A protein surface built from strands and loops poses a problem of mixed chemistry. Nonpolar side chains can be buried to advantage, but charged groups and exposed backbone lie among them, and a binder that strips water from those must offer something in return. The target here was a DUF3240 family protein from Algimonas, and the binder was a helical miniprotein of 94 residues. All structures and binding outcomes described here were predicted by computation, and none was measured.

Target sequence: MFSNATKLTVIAERLLQDRLIDMLYAGGAKGHTLFDGSGKGEHGDRVGDRASVIHDFTIVQIDAVFGKDHQARKVAEEIAEDVFIDYAGIVYLSPVEVIRAKRF

Starting binder sequence: EYKMTIDELKELAINLAAEIFGLTPEQREALEAYLDAFGRMVPPDPIYVVSEEEIERMEKIFEKYKNSDDEEALREIKSAAFSFLASVINENLQ

In silico complex, binder last:
């Protein structure tokens, strides 16, 4: 029922977004979630009463889940070595358990 | 070395930017919002070890842009604060 997987989280400047996403998929990611600091939990009452700072949100978070821990580790090392030598950023791994809604 | 939570790290960066760079109320509010968004992106509650070197690196950038009030200067202040926080977190997540 449960499968072990590894979530990779990268936090970096928005200008790196497309490059980081490309690296994640090249390393075996099957999808990603993007958080840009705006509109989190937004529903009717915009977090965006601070919307005047939306143009100041230049940091993004990208999460990607990998079926193999080795894949996630390799991509994280590549990001740290190839991207974060020139740019500020954080990459870390979290163990996760995933449940498939339908196995059939 | 110092030991700080993520909230203390954010407050340090904001206070140093205000002291050295000089923040208008609007600039302070913008920096606070920017760093609050970052703080929600990292794991809560770890205590981080902070070196004097990391603090000094950030301070030098704030001094470089002292009393500039254009948008590019504020962008550099935000970038320096982010770089400080990222460096501290990376050093502690080893």
């Amino acid at each position: 029922m449960f499968s072990n997987a590894t979530k990779l989280t990268v936090i970096a400047e928005r200008l790196l977004q497309d490059r980081l996403i490309d690296m994640l998929y090249a390393g075996g990611a099957k999808g990603h979630t993007l958080f840009d600091g705006s509109g989190k939990g937004e529903h009717g009452d915009r977090v965006g009463d601070r919307a005047s700072v939306i143009h100041d949100f230049t940091i993004v978070q990208i999460d990607a889940v990998f079926g193999k821990d080795h894949q996630a580790r390799k991509v994280a090392e590549e990001i740290a070595e190839d991207v974060f030598i020139d740019y500020a950023g954080i990459v870390y791994l979290s163990p996760v358990e995933v449940i498939r809604a339908k196995r059939f | 070395e110092y030991k700080m939570t993520i909230d203390e790290l954010k407050e340090l960066a904001i206070n140093l930017a205000a002291e050295i760079f000089g923040l208008t109320p609007e600039q302070r509010e913008a920096l606070e919002a920017y760093l609050d968004a970052f703080g929600r992106m990292v794991p809560p509650d770890p205590i981080y070890v902070v070196s004097e070197e990391e603090i000094e690196r950030m301070e030098k950038i704030f001094e470089k842009y002292k009393n500039s009030d254009d948008e590019e200067a504020l962008r550099e202040i935000k970038s320096a604060a982010f770089s400080f926080l990222a460096s501290v977190i990376n050093e502690n997540l080893q």

The starting binder could not be placed on the target with confidence. Each trial made substitutions in the baseline, the best binder up to that point.

In trial 1, introducing A33->M, R40->W and N90->F was predicted to lower binding. The first two lay in binder helix 2 and the third in helix 4, and all added nonpolar bulk. Neither the baseline nor the variant docked reliably, so no contacts could explain the difference. The substitutions were dropped.

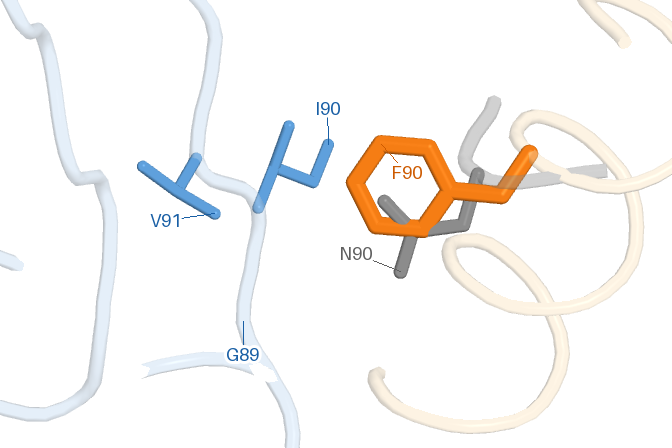
N90->F near target G89, I90 and V91, with the old side chain in gray, the new one in orange and the target's residues in blue. Here and below, any dashes link polar atoms that lie close in one sampled model; some don't hold up in repeat predictions, and the text doesn't count them.

Due to F38->Y and R75->D in trial 2, the modelled interaction was undermined. One added a hydroxyl to a ring in helix 2, and the other reversed a charge in helix 4. The placement remained uncertain, leaving the cause unknown, and the baseline stood.

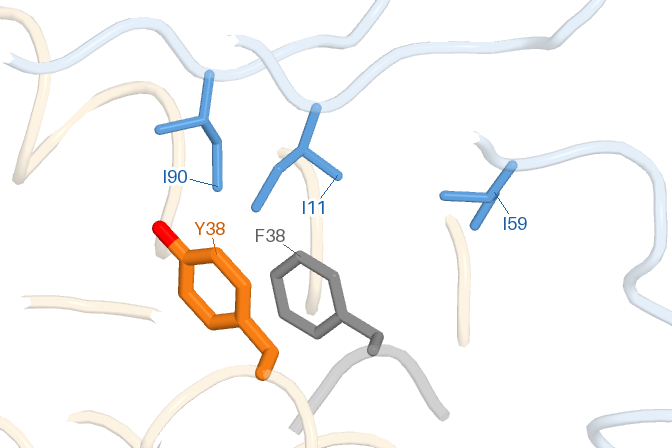
F38->Y with target I11, I59 and I90.

Trial 3 tested a binder with V42->I, which was a stronger predicted hit than the baseline. The substitution added one carbon to a side chain in the loop after helix 2. A confident arrangement now emerged, with I42 grazing target I11 and I90. A longer nonpolar side chain suited those strand residues, although such light contact hardly explained the whole effect. This variant became the baseline.

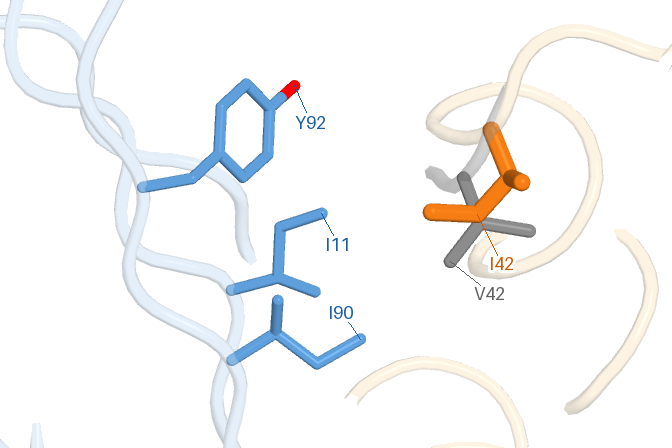
V42->I with target I11, I90 and Y92.

Given Y34->V, A37->L and R75->S in trial 4, the expected binding was greatly improved. In helix 2, Y34 had hydrogen-bonded to target E13 and lain against target F57, T58 and I59, whereas valine touched only F57. A37 had met only target G37, while leucine also reached D36 and I59. In helix 4, R75 had rested on target F57, and serine instead hydrogen-bonded to its backbone.

Elsewhere, binder K78 gained a salt bridge to target D56, and binder S79 and F82 closed on target F57, although binder A86 lost its packing against target I90. Removing two large side chains may have let the helices settle around the target's ring, but no single substitution could take the credit. All three were carried forward.

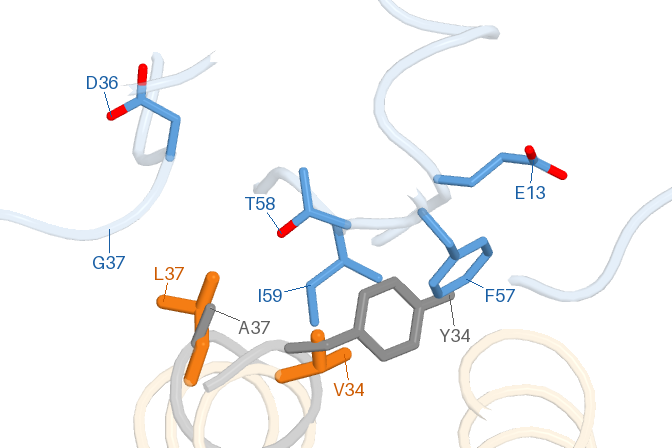
Y34->V and A37->L with target E13, D36, G37, F57, T58 and I59.

In trial 5, introducing L37->A, M41->Y and A86->H was predicted to lower binding sharply. No reliable complex remained. Binder L37 had covered target D36, G37 and I59, M41 had stretched across target I11, I59, V60 and Q61, and A86 had skimmed target A88, G89 and I90. A rigid tyrosine might not follow the strands as flexible methionine did, and histidine might crowd the space alanine had occupied. The variant was discarded.

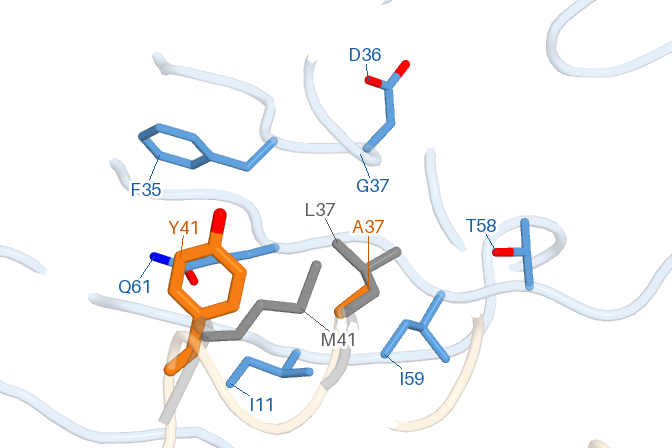
M41->Y and L37->A, laid onto the earlier pose, with target I11, F35, G37, I59 and Q61.

Due to P43->R and F82->D in trial 6, the predicted interaction was severely undermined. Binder P43, in a loop, had rested against target Y92. F82, in helix 4, had nestled among target I11, A12, F57, I59, A88 and G89. Both nonpolar residues became charged, and the binder lost its defined position. Burying a carboxylate among hydrocarbons is costly, which made F82->D a likely culprit, though it was not tested alone. Neither was kept.

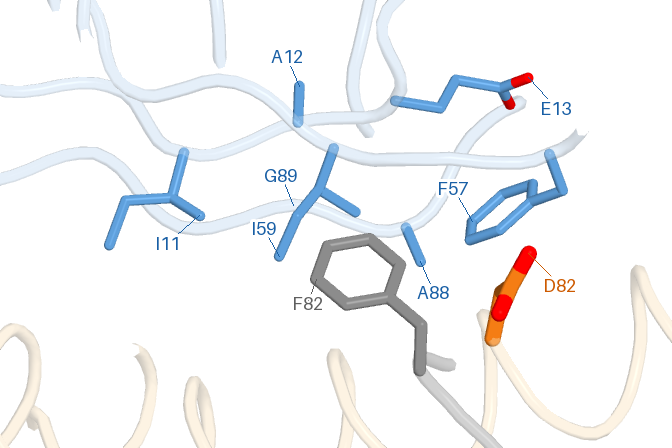
F82->D, laid onto the earlier pose, with target I11, A12, F57, I59, A88 and G89.

In trial 7, the binder with S75->A and K78->R was a much weaker predicted hit than the baseline. Alanine touched target H55 but had no hydroxyl to continue the hydrogen bond to the backbone of target F57. Arginine still lay against F57, yet did not reproduce lysine's salt bridge to target D56. Binder F82 also slipped away from target I11. The result suggested that polar contacts with this loop helped seat helix 4, and that conserving a charge need not conserve its geometry. The baseline was retained.

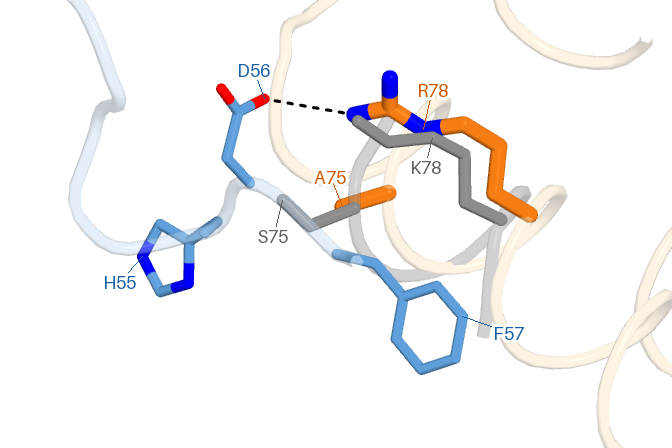
K78->R and S75->A with target H55, D56 and F57.

Given F38->I and I89->W in trial 8, the expected binding was greatly diminished. Binder F38 had spanned target I11, I59 and I90, and binder I89 had leaned on target I90. The variant could not be docked with confidence. Both replacements were hydrophobic, so the likelier trouble was shape, with too little reach at 38 or too much bulk at 89. Both were dropped.

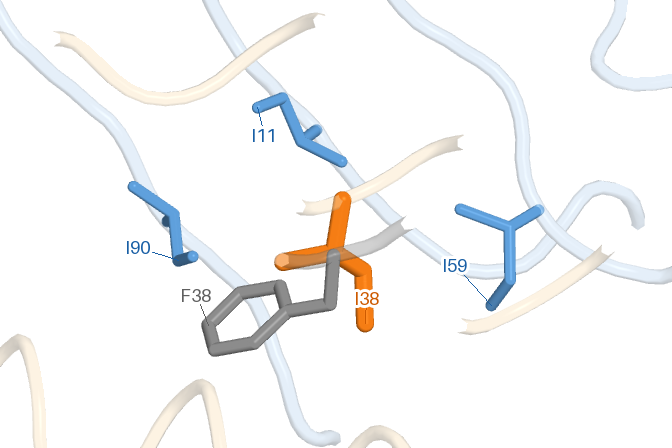
F38->I with target I11, I59 and I90.

In trial 9, introducing E72->K and A86->G was predicted to lower binding substantially. Binder E72 had made no lasting contact, and A86 only a faint one with target A88, G89 and I90, yet the complex was no longer well defined. The contacts explained little. Glycine could have loosened helix 4, or the charge reversal could have disturbed it. The baseline stood.

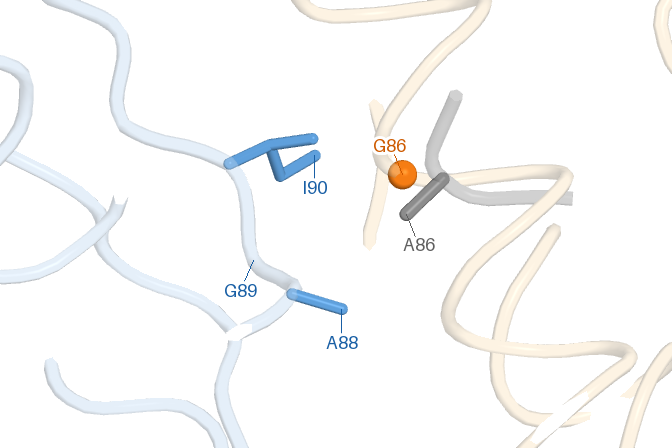
A86->G with target A88, G89 and I90.

Due to L37->F, R40->K and E71->K in trial 10, the modelled interaction was left essentially undisturbed. Phenylalanine kept leucine's contacts and extended to target F35 and V60. Binder V34 gained target I59, but binder M41 lost I59 and V60, so the packing seemed to be redistributed more than increased. Position 40 engaged the target in neither form, and loop position 71 gave up only a glancing touch on target S52. The variant was not adopted.

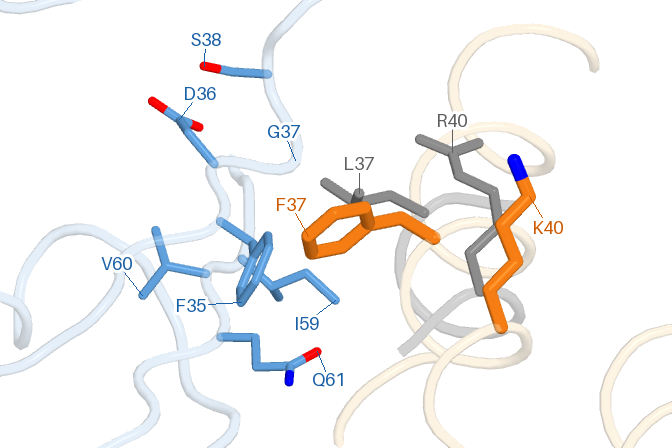
L37->F and R40->K with target F35, D36, G37, I59 and V60.

In trial 11, the binder with A33->E and L74->I was a stronger predicted hit than the baseline. Neither position, in helices 2 and 4 respectively, held a steady contact with the target before or after. Any benefit was presumably indirect, perhaps through the binder's own packing or surface charge. Both substitutions entered the baseline.

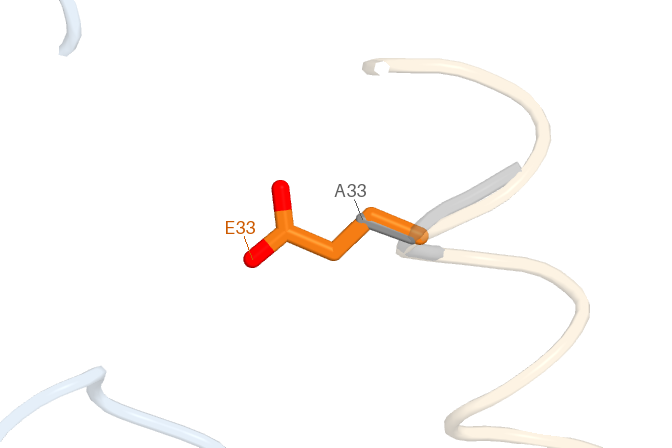
A33->E, with no target residue close enough to be drawn.

Given E71->A and S79->E in trial 12, the expected binding was about unaltered. Position 71 stayed clear of the target. Glutamate at 79 lay against target F57, as serine had, but brought its negative charge near target E13. Binder V34 meanwhile picked up target I59. The repulsion may have been softened by water or offset by that packing. The baseline did not change.

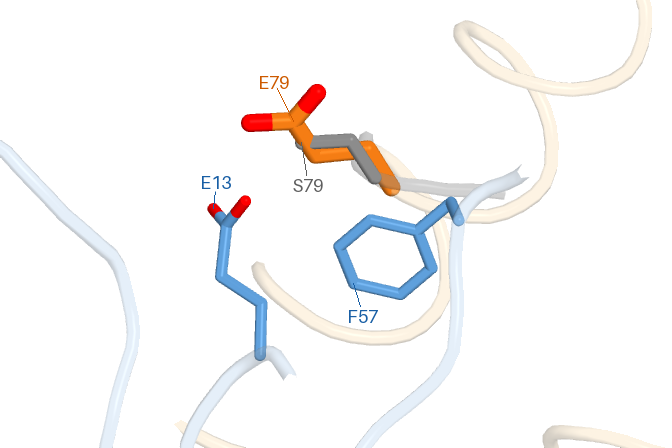
S79->E with target E13 and F57.

In trial 13, introducing M41->N, S79->I and F82->I was predicted to lower binding steeply. The binder no longer found a dependable position. M41 had covered target I11, F35, I59, V60 and Q61, a largely nonpolar patch ill suited to a short amide. S79 and F82 had both adjoined target F57, and branched isoleucines may have fitted poorly in place of a small side chain and a flat ring. All three were dropped.

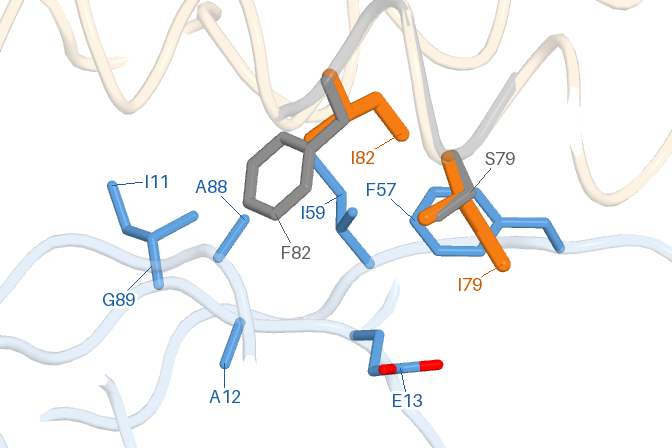
F82->I and S79->I, laid onto the earlier pose, with target I11, A12, F57, I59, A88 and G89.

Due to F82->L, A86->E and I89->L in trial 14, the predicted interaction was badly undermined. Again no trustworthy placement survived. Along helix 4, F82 had filled its nonpolar hollow, A86 had sat against target G89 and I90, and I89 had met target I90. Leucine may have underfilled the hollow, and glutamate may have lacked room. Aspartate, isoleucine and leucine at 82 had now each accompanied a large loss, though always alongside other changes. The baseline was kept.

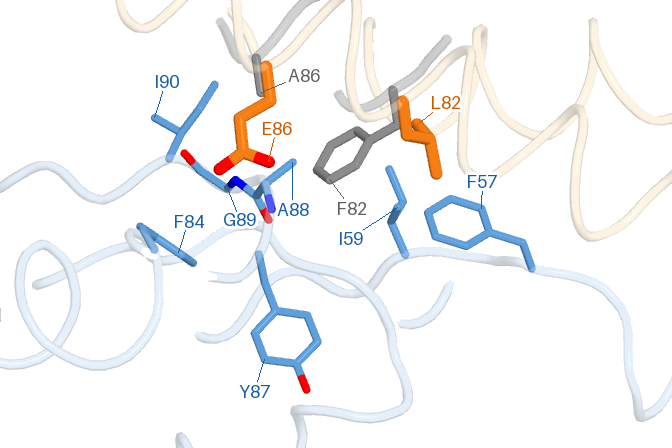
F82->L and A86->E, laid onto the earlier pose, with target F57, I59, A88, G89 and I90.

In trial 15, the binder with L37->A and S75->R was a predicted hit comparable to the baseline. Alanine kept target G37 but lost F35 and I59. Arginine exchanged serine's hydrogen bonds to the backbone of target H55 and F57 for one to the backbone of D56, packed against D56 and F57, and formed a salt bridge with target E13. Binder R40 also bonded to the backbone of target G37.

These polar gains may have offset the lost packing. The return to both starting residues also hinted that Y34->V had mattered in trial 4, and that L37->A alone did not explain trial 5, although the backgrounds differed. The pair was not adopted.

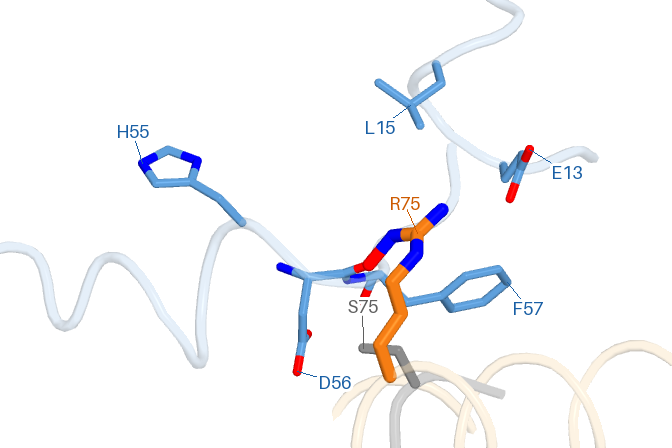
S75->R with target E13, L15, H55, D56 and F57.

Given S83->E in trial 16, the expected binding was much the same. In helix 4, serine had only brushed target A88, and glutamate packed against it, while binder S75 lost its hydrogen bond to the backbone of target H55. Position 83 appeared peripheral enough to accept a charge. The baseline stayed.

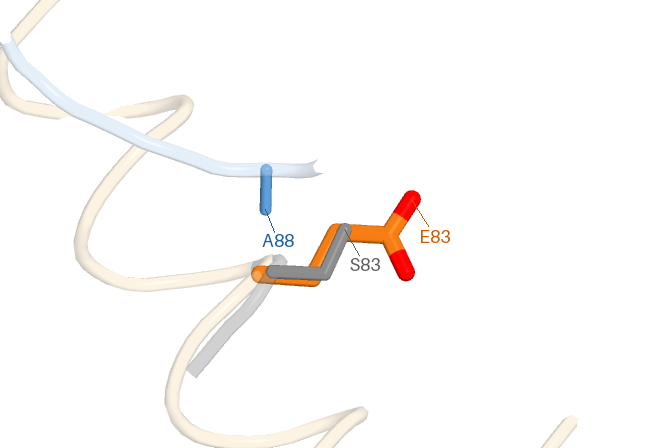
S83->E with target A88.

The best design overall was that of trial 11, which carried A33->E, Y34->V, A37->L, V42->I, L74->I and R75->S. It had a confidently modelled interface, and its predicted binding was far better than that of the start.

Final binder sequence: EYKMTIDELKELAINLAAEIFGLTPEQREALEEVLDLFGRMIPPDPIYVVSEEEIERMEKIFEKYKNSDDEEAISEIKSAAFSFLASVINENLQ

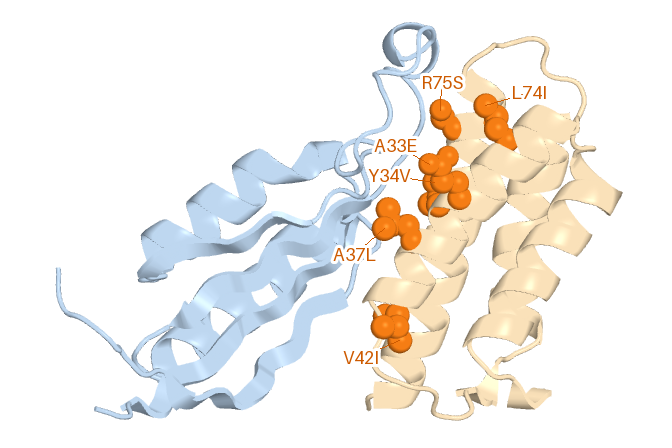
The whole final complex, with the target in pale blue, the binder in pale orange and the side chains that differ from the start as orange spheres.

The predictions favored a closely fitted nonpolar core over target I11, F57, I59 and I90. It was carried by phenylalanines at binder positions 38 and 82 and a flexible methionine at 41, and bordered by V34, P43, a small alanine at 86 and I89. Binder N90 added a hydrogen bond to the backbone of target G89. At the target loop from H55 to F57, the predictions favored lysine at 78 to pair with D56 and a hydrogen-bond donor at 75, either serine or arginine.

Binder positions 37, 79 and 83 allowed some latitude, and the gain from 33 and 74 showed that residues away from the target deserved attention too. The changes to avoid, judged mostly from combined substitutions, were putting charged or short polar groups into the core, replacing its rings with aliphatic side chains, departing from alanine at 86, and giving up the polar contacts with the target loop.